User: The target is the phage repressor protein from Halococcus: MDYPILQFLADLDGYWIKPASMCLNLPYGRQAVASHCATLAEHGLVERHTDVAAYRIVEKGRAYLQNELSVEDLRETSDENDKDEDEDGDESG

The starting antibody Fv, numbered sequentially along each chain, is: VH: QVQLQETGGGLVQPGASMKLSCKASGFTFSYYGMYWVRQRPGQGLEWVAWIGSSNGRTDYNDKVKGRATITRDTSSNTAYLQMSSLTSEDTAVYYCARLTGEEHYWGQGTTVTVSS VL: DIVLTQTPLTLPVSPGQRATISCRASQSLYEDIIGPLQWYQQKPGQPPKLLVYWVSNLASGVPARFSGSGSGTDFTLTIHPVEPEDFATYFCQQRQLYRLTFGGGTKLEIK

A model of the two together, with the target as the first chain:
């Protein structure tokens, strides 16, 4: 779910992509994509445009995709990440 | 510094196949997709193919679909374009490119000439 | 399939003047992707060089005399004042998902 969204944004990197465009290539509804993009932005894996609901991947998101083999095996990494943070910080920091 | 270098051009016969290479350096290759774009003599730019960064997804210009294959090898930081059934309309300079939002990088190009 | 039509094909100008190059899309570009239109400069024997991304943002190292604007189907690249190094061919470019389309080009020539 979040992994396919991140892969799509990585493939269209540098363009601000609205959830409507993502839905052309993902098996999800526009509202679900928008909700997951907002969550990915809260985790610092994508950034949201200041004026409109559009998103692009950032370096942390690319690194997450590259190092996600063990988390992908678990399938539920988003639950654990979500527990975090809010993040930042760690994102808190 | 980001650098892309194409090789594999040259003179080929009509009906033959070719394989072009694009060696990348100066960035994390696996993070980014790659494009092939060509320019016929005295003409504008024409997109040929794209390969994505994470799951091997590809897309092709309809003019080459069915006879073109884009691949990449992240262990050698190299992207490839194979094309078959070449005609004189495939004579062009072929560029590879990383077209990432605000940062676009192009190679110097490799020339393919399909003589009749 | 989106077609980008550039006008004029050839634009003679003198250094110091303003050059205005138009790119018209066959349908609106803004619907699902924000700022899909780019401008490139190309000199003979060289690959294209990005000048403007997302309609109006200058690429790194591009002088402030270049500017892009537009929306919907009509987009413009302006060079003011034109400098000797600006004589080149200019292409607009859009992206429809992974697929790229380029305008036919505008050659900026010394008058």
């Amino acid at each position: 779910m979040d992994y396919p969204i991140l892969q799509f944004l990585a493939d269209l990197d540098g363009y601000w992509i609205k959830p409507a465009s993502m839905c052309l290539n993902l098996p999800y509804g526009r509202q679900a994509v928008a909700s997951h993009c907002a969550t990915l932005a809260e985790h610092g894996l994508v950034e949201r445009h200041t004026d409109v609901a559009a998103y692009r991947i950032v370096e942390k998101g690319r690194a997450y995709l590259q190092n996600e083999l063990s988390v992908e095996d678990l399938r539920e990494t988003s639950d654990e990440n979500d527990k975090d943070e809010d993040e930042d910080g760690d994102e808190s920091g | 510094q980001v650098q892309l270098q194409e090789t594999g051009g040259g003179l080929v016969q009509p009906g033959a196949s070719m394989k072009l290479s694009c060696k990348a350096s100066g960035f994390t290759f696996s993070y980014y997709g790659m494009y092939w774009v060509r320019q016929r003599p005295g003409q504008g730019l024409e997109w040929v193919a794209w390969i994505g960064s994470s799951n091997g997804r590809t897309d092709y210009n309809d003019k080459v679909k069915g006879r073109a294959t884009i691949t990449r090898d992240t262990s050698s930081n190299t992207a490839y374009l194979q094309m078959s059934s070449l005609t004189s309309e495939d004579t062009a300079v072929y560029y590879c490119a990383r077209l990432t939002g605000e940062e676009h990088y192009w190679g110097q190009g490799t020339t393919v000439t399909v003589s009749s | 399939d989106i077609v980008l039509t550039q006008t004029p094909l050839t634009l003679p100008v003198s250094p110091g003047q303003r050059a205005t190059i138009s790119c018209r899309a066959s349908q609106s570009l803004y619907e699902d992707i924000i700022g899909p239109l780019q401008w490139y400069q190309q000199k003979p024997g060289q690959p294209p060089k990005l000048l403007v991304y997302w309609v109006s943002n200058l690429a790194s190292g591009v002088p402030a005399r270049f500017s892009g604007s537009g929306s919907g189907t009509d987009f413009t690249l302006t060079i003011h004042p034109v400098e000797p190094e600006d004589f080149a061919t200019y292409f607009c470019q859009q992206r429809q998902l992974y697929r790229l389309t380029f305008g036919g080009g505008t050659k900026l020539e010394i008058k």

Advisor: All structures and binding outcomes discussed here are computed predictions, not laboratory measurements.

User: What does light I34A/W54M/L97T do? Light I34 pairs backbones with target W16 and touches W16 and V52, light W54 also meets W16, and light L97 rests on target L12.

Advisor: Predicted binding is far weaker, so the starting design remains the template, the best so far. No reliable pose emerges. Lost hydrophobic contact is a plausible cause, but no single swap can be blamed.

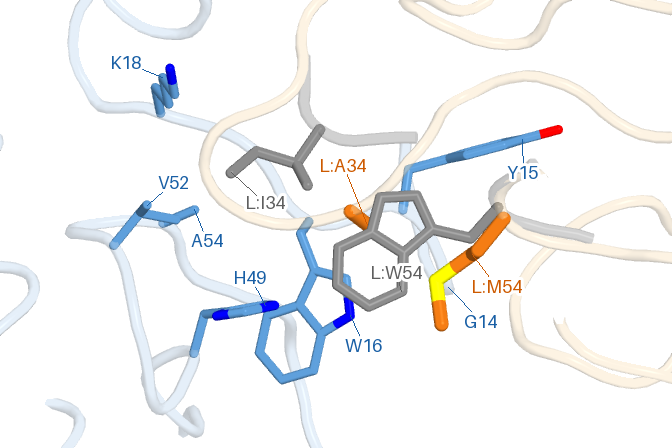
Light I34A/W54M overlaid on the template's pose near target W16 and V52, with old side chains gray, new ones orange and target residues blue. The close-ups each come from a single predicted structure, whose polar contacts are dashed; the text goes by what most predictions agree on, which may be fewer bonds.

User: And light Y30W/D32Y? Light Y30 has no stable contact, while light D32 pairs backbones with target K18 and touches S21.

Advisor: Predicted binding is about the same, and the template stays. Light W30 finds no lasting partner, and light Y32 lies against target A20, S21 and L24. That packing may offset the lost backbone bond.

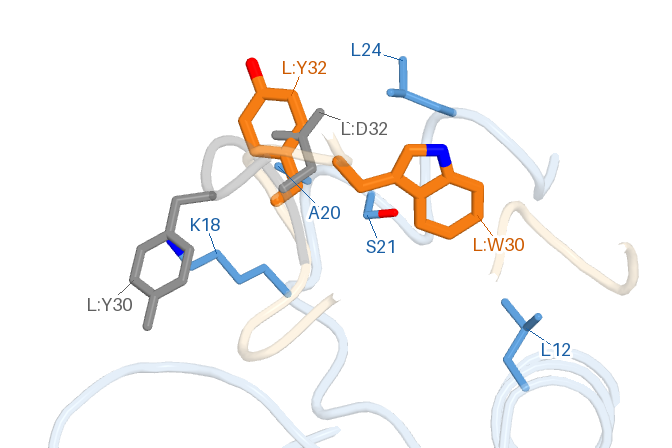
Light Y30W/D32Y with target K18, A20, S21 and L24.

User: What about heavy Y31R with light I34L/Y98F? Heavy Y31 lies across target E59, R62, A63 and Q66, light I34 holds target W16, and light Y98 covers target D11 and L12.

Advisor: This mutant is predicted to bind far more weakly. Its placement is too uncertain for contacts to explain why.

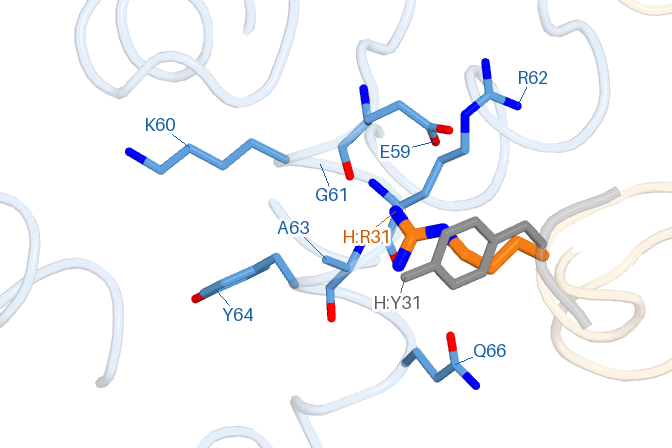
Heavy Y31R overlaid on the template's pose near target E59, R62, A63 and Q66.

User: Suppose those same tyrosines change through heavy Y31E and light Y98N?

Advisor: Again predicted binding is far weaker, with no dependable pose. Removing both rings may cost packing, and heavy E31 might repel target E59.

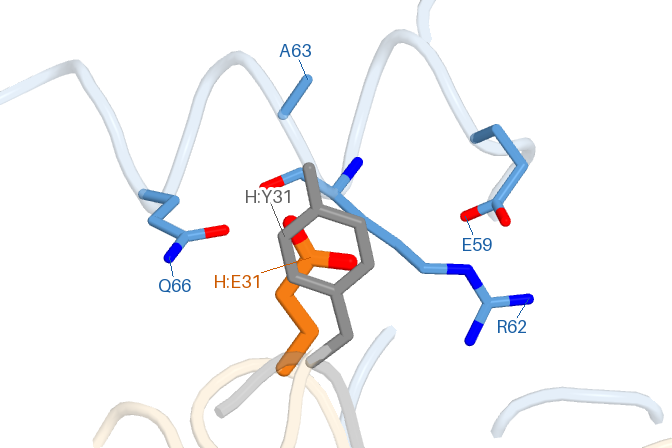
Heavy Y31E overlaid on the template's pose beside target E59, R62, A63 and Q66.

User: How about heavy T100S with light L97P? The old residues touch target D13 and L12, respectively.

Advisor: Predicted binding is stronger, and this becomes the template. Heavy S100 still meets target D13, while light P97 only grazes L12. New hydrogen bonds join the heavy G33 backbone to target D13, and heavy S54 to target Q7 and D11. The loops may settle more closely, through either swap or both.

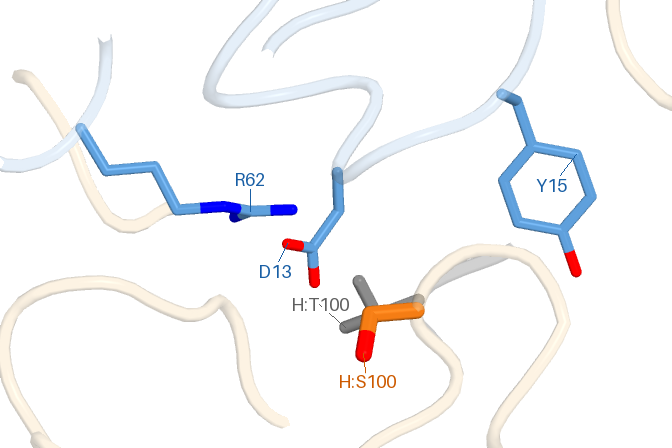
Heavy T100S with target D13, Y15 and R62.

User: What follows from heavy G33S/G101A with light N57K? Both glycines bond to target D13 through their backbones, and light N57 has no regular partner.

Advisor: The mutant has stronger predicted binding, so all three swaps carry forward. Both backbone bonds persist, heavy S33 adds a side-chain hydrogen bond to target D13, and heavy A101 nestles against target G14 and Y15. Light K57 stays unengaged. Elsewhere, heavy S30 gains a bond to target Q66, though light I33 leaves target I17. The small heavy-chain additions probably help by filling space around the target's D13 loop.

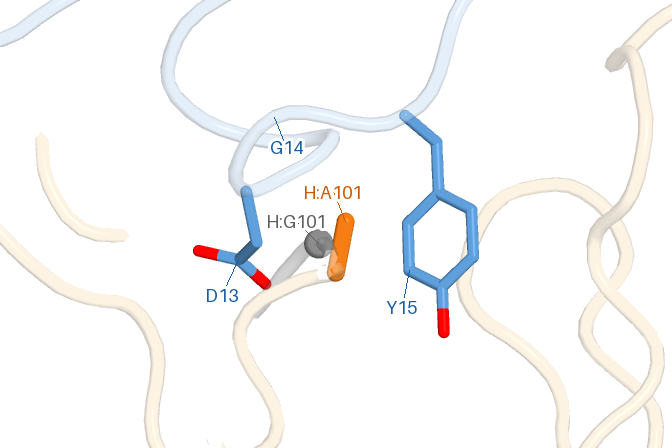
Heavy G101A with target D13, G14 and Y15.

User: And heavy A101L with light P36L? Heavy A101 sits on that loop, and light P36 brushes target Y15.

Advisor: Binding is predicted to be weaker. Heavy L101 reaches the same residues as alanine, while light L36 makes no consistent contact. Heavy S54 loses target Q7 and D11, and light I33 loses target Y15, suggesting that added bulk shifts the fit.

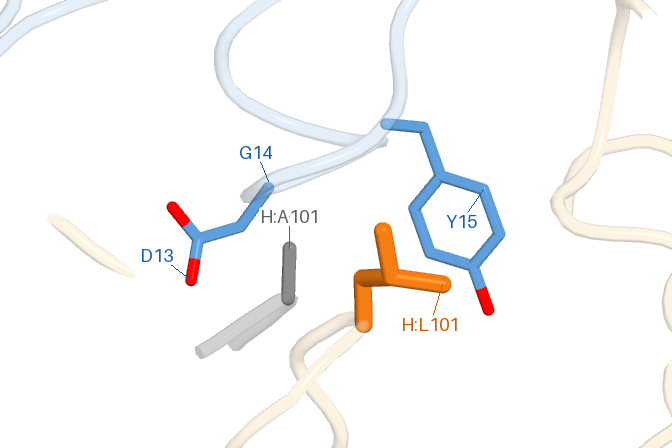
Heavy A101L with target D13, G14 and Y15.

User: What does light W54M/P97L give? Light W54 now touches target Y15, W16 and R56, and light P97 skims target L12.

Advisor: It gives stronger predicted binding and a new template. Light M54 keeps target Y15 and W16 but not R56, and the restored light L97 lightly meets target F8, L12 and N25. Heavy S33 loses its backbone bond to target D13, and heavy S54 its bond to D11. Flexible methionine may suit the aromatic surface, but the contacts do not readily explain the gain.

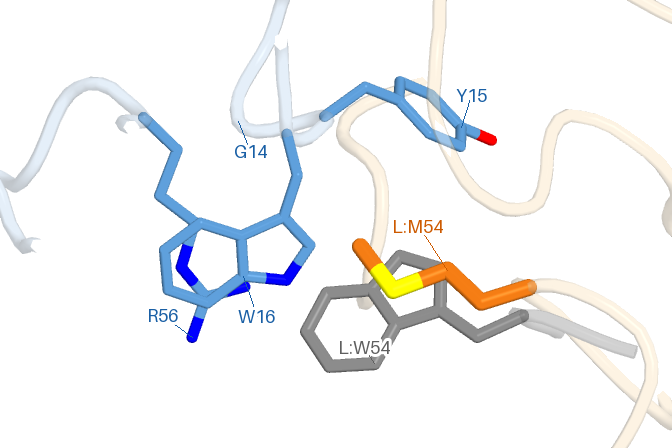
Light W54M with target Y15, W16 and R56.

User: Consider heavy S33G/S54Y/A101G. Heavy S33 bonds to target D13, heavy S54 grazes target Q7 and Q66, and heavy A101 lies along target D13 to Y15.

Advisor: Predicted binding turns far weaker. Heavy Y54 gains a hydrogen bond to target Q7, but the glycines no longer bond to target D13, and light R95 loses its salt bridge there. A looser hold on that loop is the likely cost, although the tyrosine may contribute.

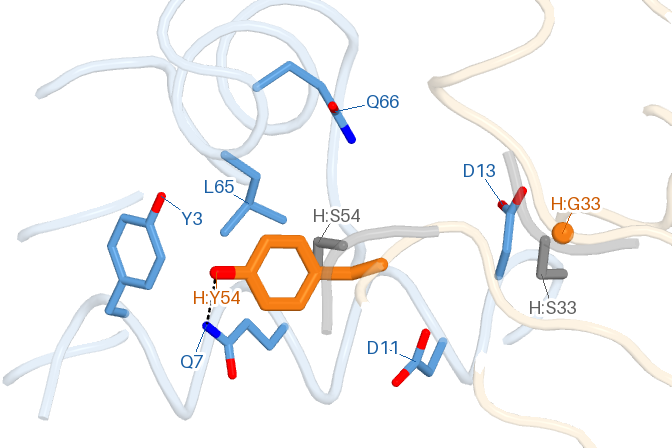
Heavy S33G/S54Y with target Q7, D11, D13 and Q66.

User: What about heavy S100D/A101S with light Y98F? Heavy S100 just reaches target D13, heavy A101 holds the same loop, and light Y98 covers target D11 and L12.

Advisor: Predicted binding is essentially unchanged, so the template stands. Heavy D100 puts a negative charge near target D13, while heavy S101 adds a hydrogen bond to the target G14 backbone. Light F98 keeps tyrosine's partners and adds target F8. Those gains may balance the repulsion.

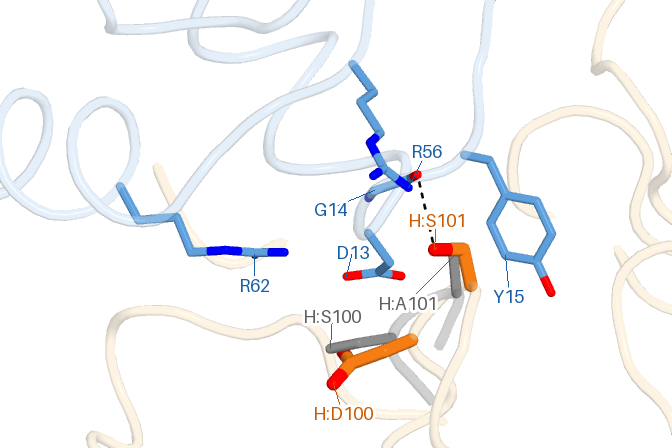
Heavy S100D/A101S with target D13, G14 and Y15.

User: How does heavy Y31S/H104I fare? Heavy Y31 spans target E59, R62, A63, Q66 and E68, bonding to R62 and E68. Heavy H104 brushes target Y15.

Advisor: It comes out weaker in predicted binding. Heavy S31 retains only target R62, and heavy I104 has no stable contact. Serine probably cannot replace a broad ring lying on the helix, though the two swaps are not separated.

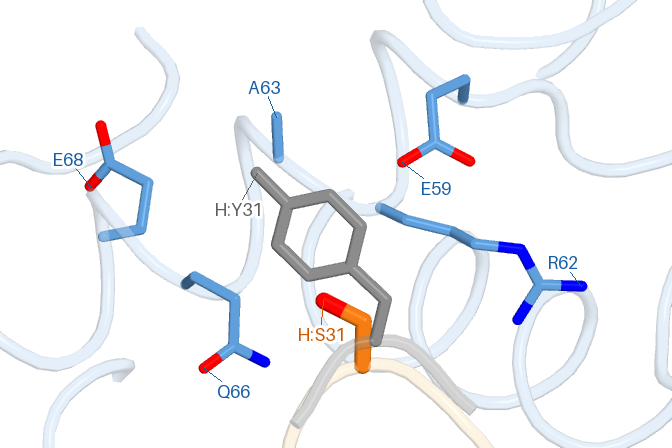
Heavy Y31S with target E59, R62, A63, Q66 and E68.

User: And heavy A101H with light Q38W? Both old residues touch target Y15, and light Q38 also hydrogen-bonds to it.

Advisor: Far weaker binding is predicted. Heavy H101 preserves alanine's contacts, and light W38 touches target Y15 without the hydrogen bond. That loss, or crowding by two larger side chains, could be responsible.

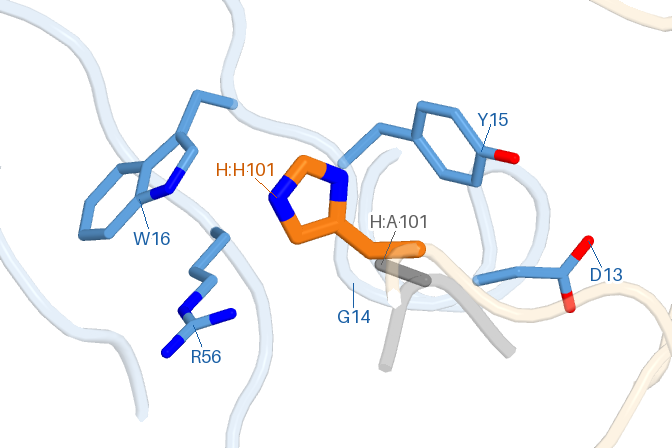
Heavy A101H with target D13, G14, Y15 and W16.

User: What happens with heavy Y31R and light L97G? The tyrosine covers the target helix around R62, and the leucine skims target F8, L12 and N25.

Advisor: Predicted binding is weaker. Heavy R31 forms salt bridges with target E59 and E68 but leaves Q66, and light G97 only grazes target L12. Charge pairing apparently fails to make up for losing the ring, the leucine or both.

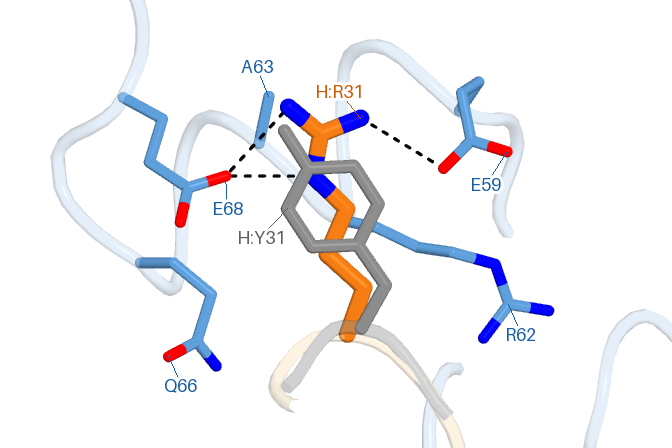
Heavy Y31R with target E59, R62, Q66 and E68.

User: At those same positions, what about heavy Y31T with light L97A?

Advisor: Here predicted binding is far weaker. Heavy T31 keeps target R62 and Q66 but loses E59, A63 and E68, while light A97 scarcely reaches target L12. Heavy S30 also releases target Q66. Reduced coverage of the helix again seems a likely contributor.

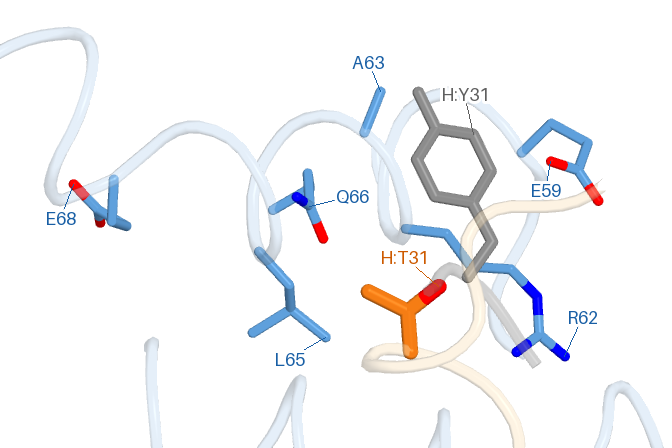
Heavy Y31T with target E59, R62, A63, Q66 and E68.

User: Take heavy Y31S/E102T/H104D. Heavy Y31 lies on the helix, heavy E102 forms a salt bridge with target R56, and heavy H104 lightly meets target Y15.

Advisor: The prediction is far weaker binding. Heavy S31 bonds to target R62 and Q66, but heavy T102 and D104 have no lasting partners. Heavy S30 and Y32 lose their bonds to target Q66 and E59, respectively. Losing the salt bridge plausibly compounds the loss of the ring.

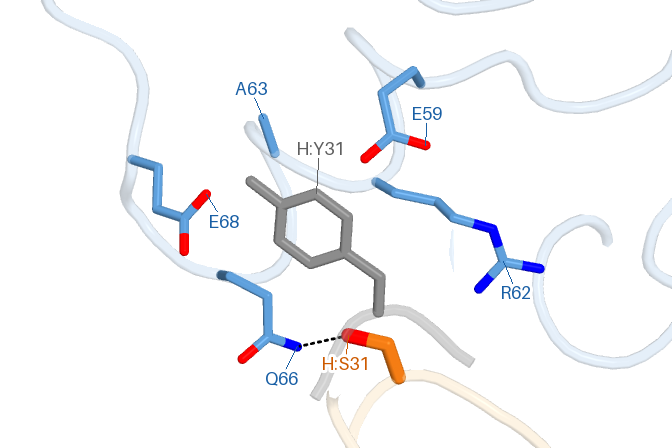
Heavy Y31S with target E59, R62, Q66 and E68.

User: And heavy S30T/N55K/H104D? Heavy S30 touches target Q66 and bonds to it through its backbone, heavy N55 grazes target Q7 and D11, and heavy H104 brushes target Y15.

Advisor: This mutant shows weaker predicted binding. Heavy T30 adds a hydrogen bond to target Q66, and heavy K55 bonds to target Y3. However, heavy Y32 loses its bond to target E59, and light R95 lets go of target D11 and L12. Gains at the edge may not repay losses nearer the center.

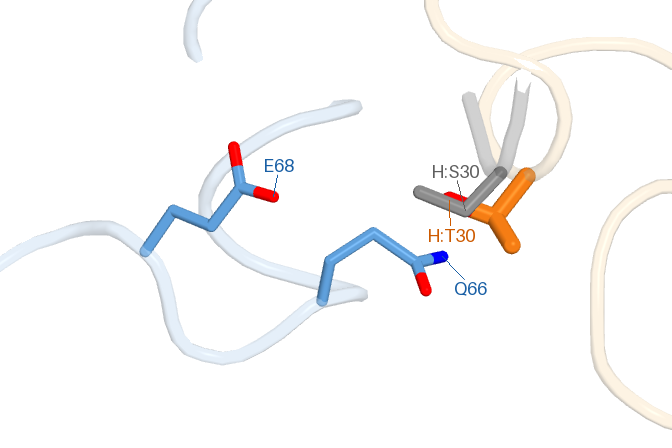
Heavy S30T with target Q66 and E68.

User: What does heavy Y32M/S53T do? Heavy Y32 bonds to target E59 and leans on R62, while heavy S53 skims target A10, D11 and Q66.

Advisor: Predicted binding becomes far weaker. Heavy T53 meets target A10 and bonds to D11, but heavy M32 holds nothing consistently. Heavy S30 loses target Q66, and heavy Y31 loses target E59. Heavy R98 pairs with target D13 yet approaches the like-charged target R62. The tyrosine may have been bracing its whole loop against the helix.

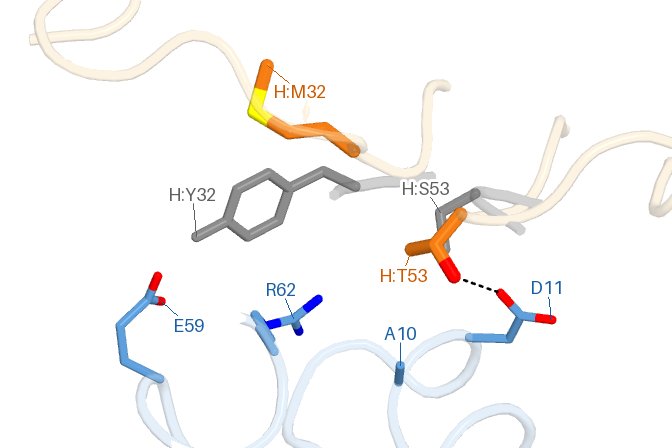
Heavy Y32M/S53T with target A10, D11, E59 and R62.

User: Which design is best overall?

Advisor: It is the template carrying heavy G33S/T100S/G101A and light W54M/N57K, with light L97 restored. Its predicted binding is far stronger than the starting design's, and its interface is modelled with confidence.

Its sequence is: VH: QVQLQETGGGLVQPGASMKLSCKASGFTFSYYSMYWVRQRPGQGLEWVAWIGSSNGRTDYNDKVKGRATITRDTSSNTAYLQMSSLTSEDTAVYYCARLSAEEHYWGQGTTVTVSS VL: DIVLTQTPLTLPVSPGQRATISCRASQSLYEDIIGPLQWYQQKPGQPPKLLVYMVSKLASGVPARFSGSGSGTDFTLTIHPVEPEDFATYFCQQRQLYRLTFGGGTKLEIK

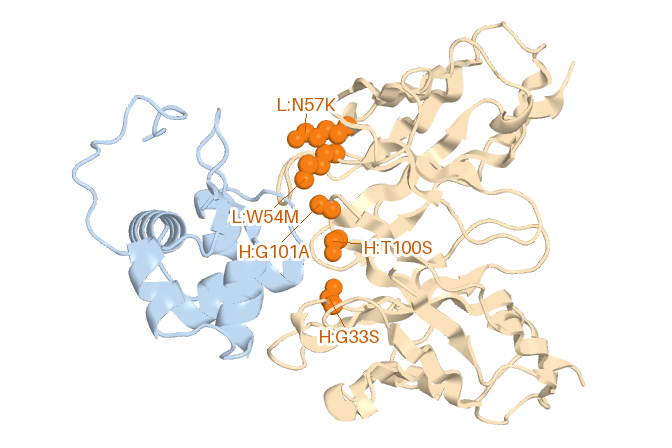
The whole final complex, with the target pale blue, the binder pale orange and side chains that differ from the start as orange spheres.

User: What does this target want from a binder?

Advisor: The predictions favor a close fit around target D11 to W16. Small side chains suit heavy 33 and 101, with serine bonding to target D13 and alanine lying against G14 and Y15. Positive charges meet the acids, heavy R57 at target D11 and light R95 at target D13. Aromatic heavy W50 and light Y98 cover target D11, the latter also L12. Hydrophobic light I33, I34 and M54 cover the target's Y15 and W16 patch, supported by hydrogen bonds from light Q38 and the light I34 backbone.

Along the target helix from E59 to Q66, they favor tyrosines at heavy 31 and 32, with acidic heavy E102 pairing with target R56 nearby.

They disfavor mutants that remove those tyrosines or that acid, replace light I34, or put glycine or a bulky residue at heavy 101. Because the swaps come in groups, these preferences are inferences. Across the mutants, an added hydrogen bond or salt bridge often fails to strengthen predicted binding when established contacts are lost.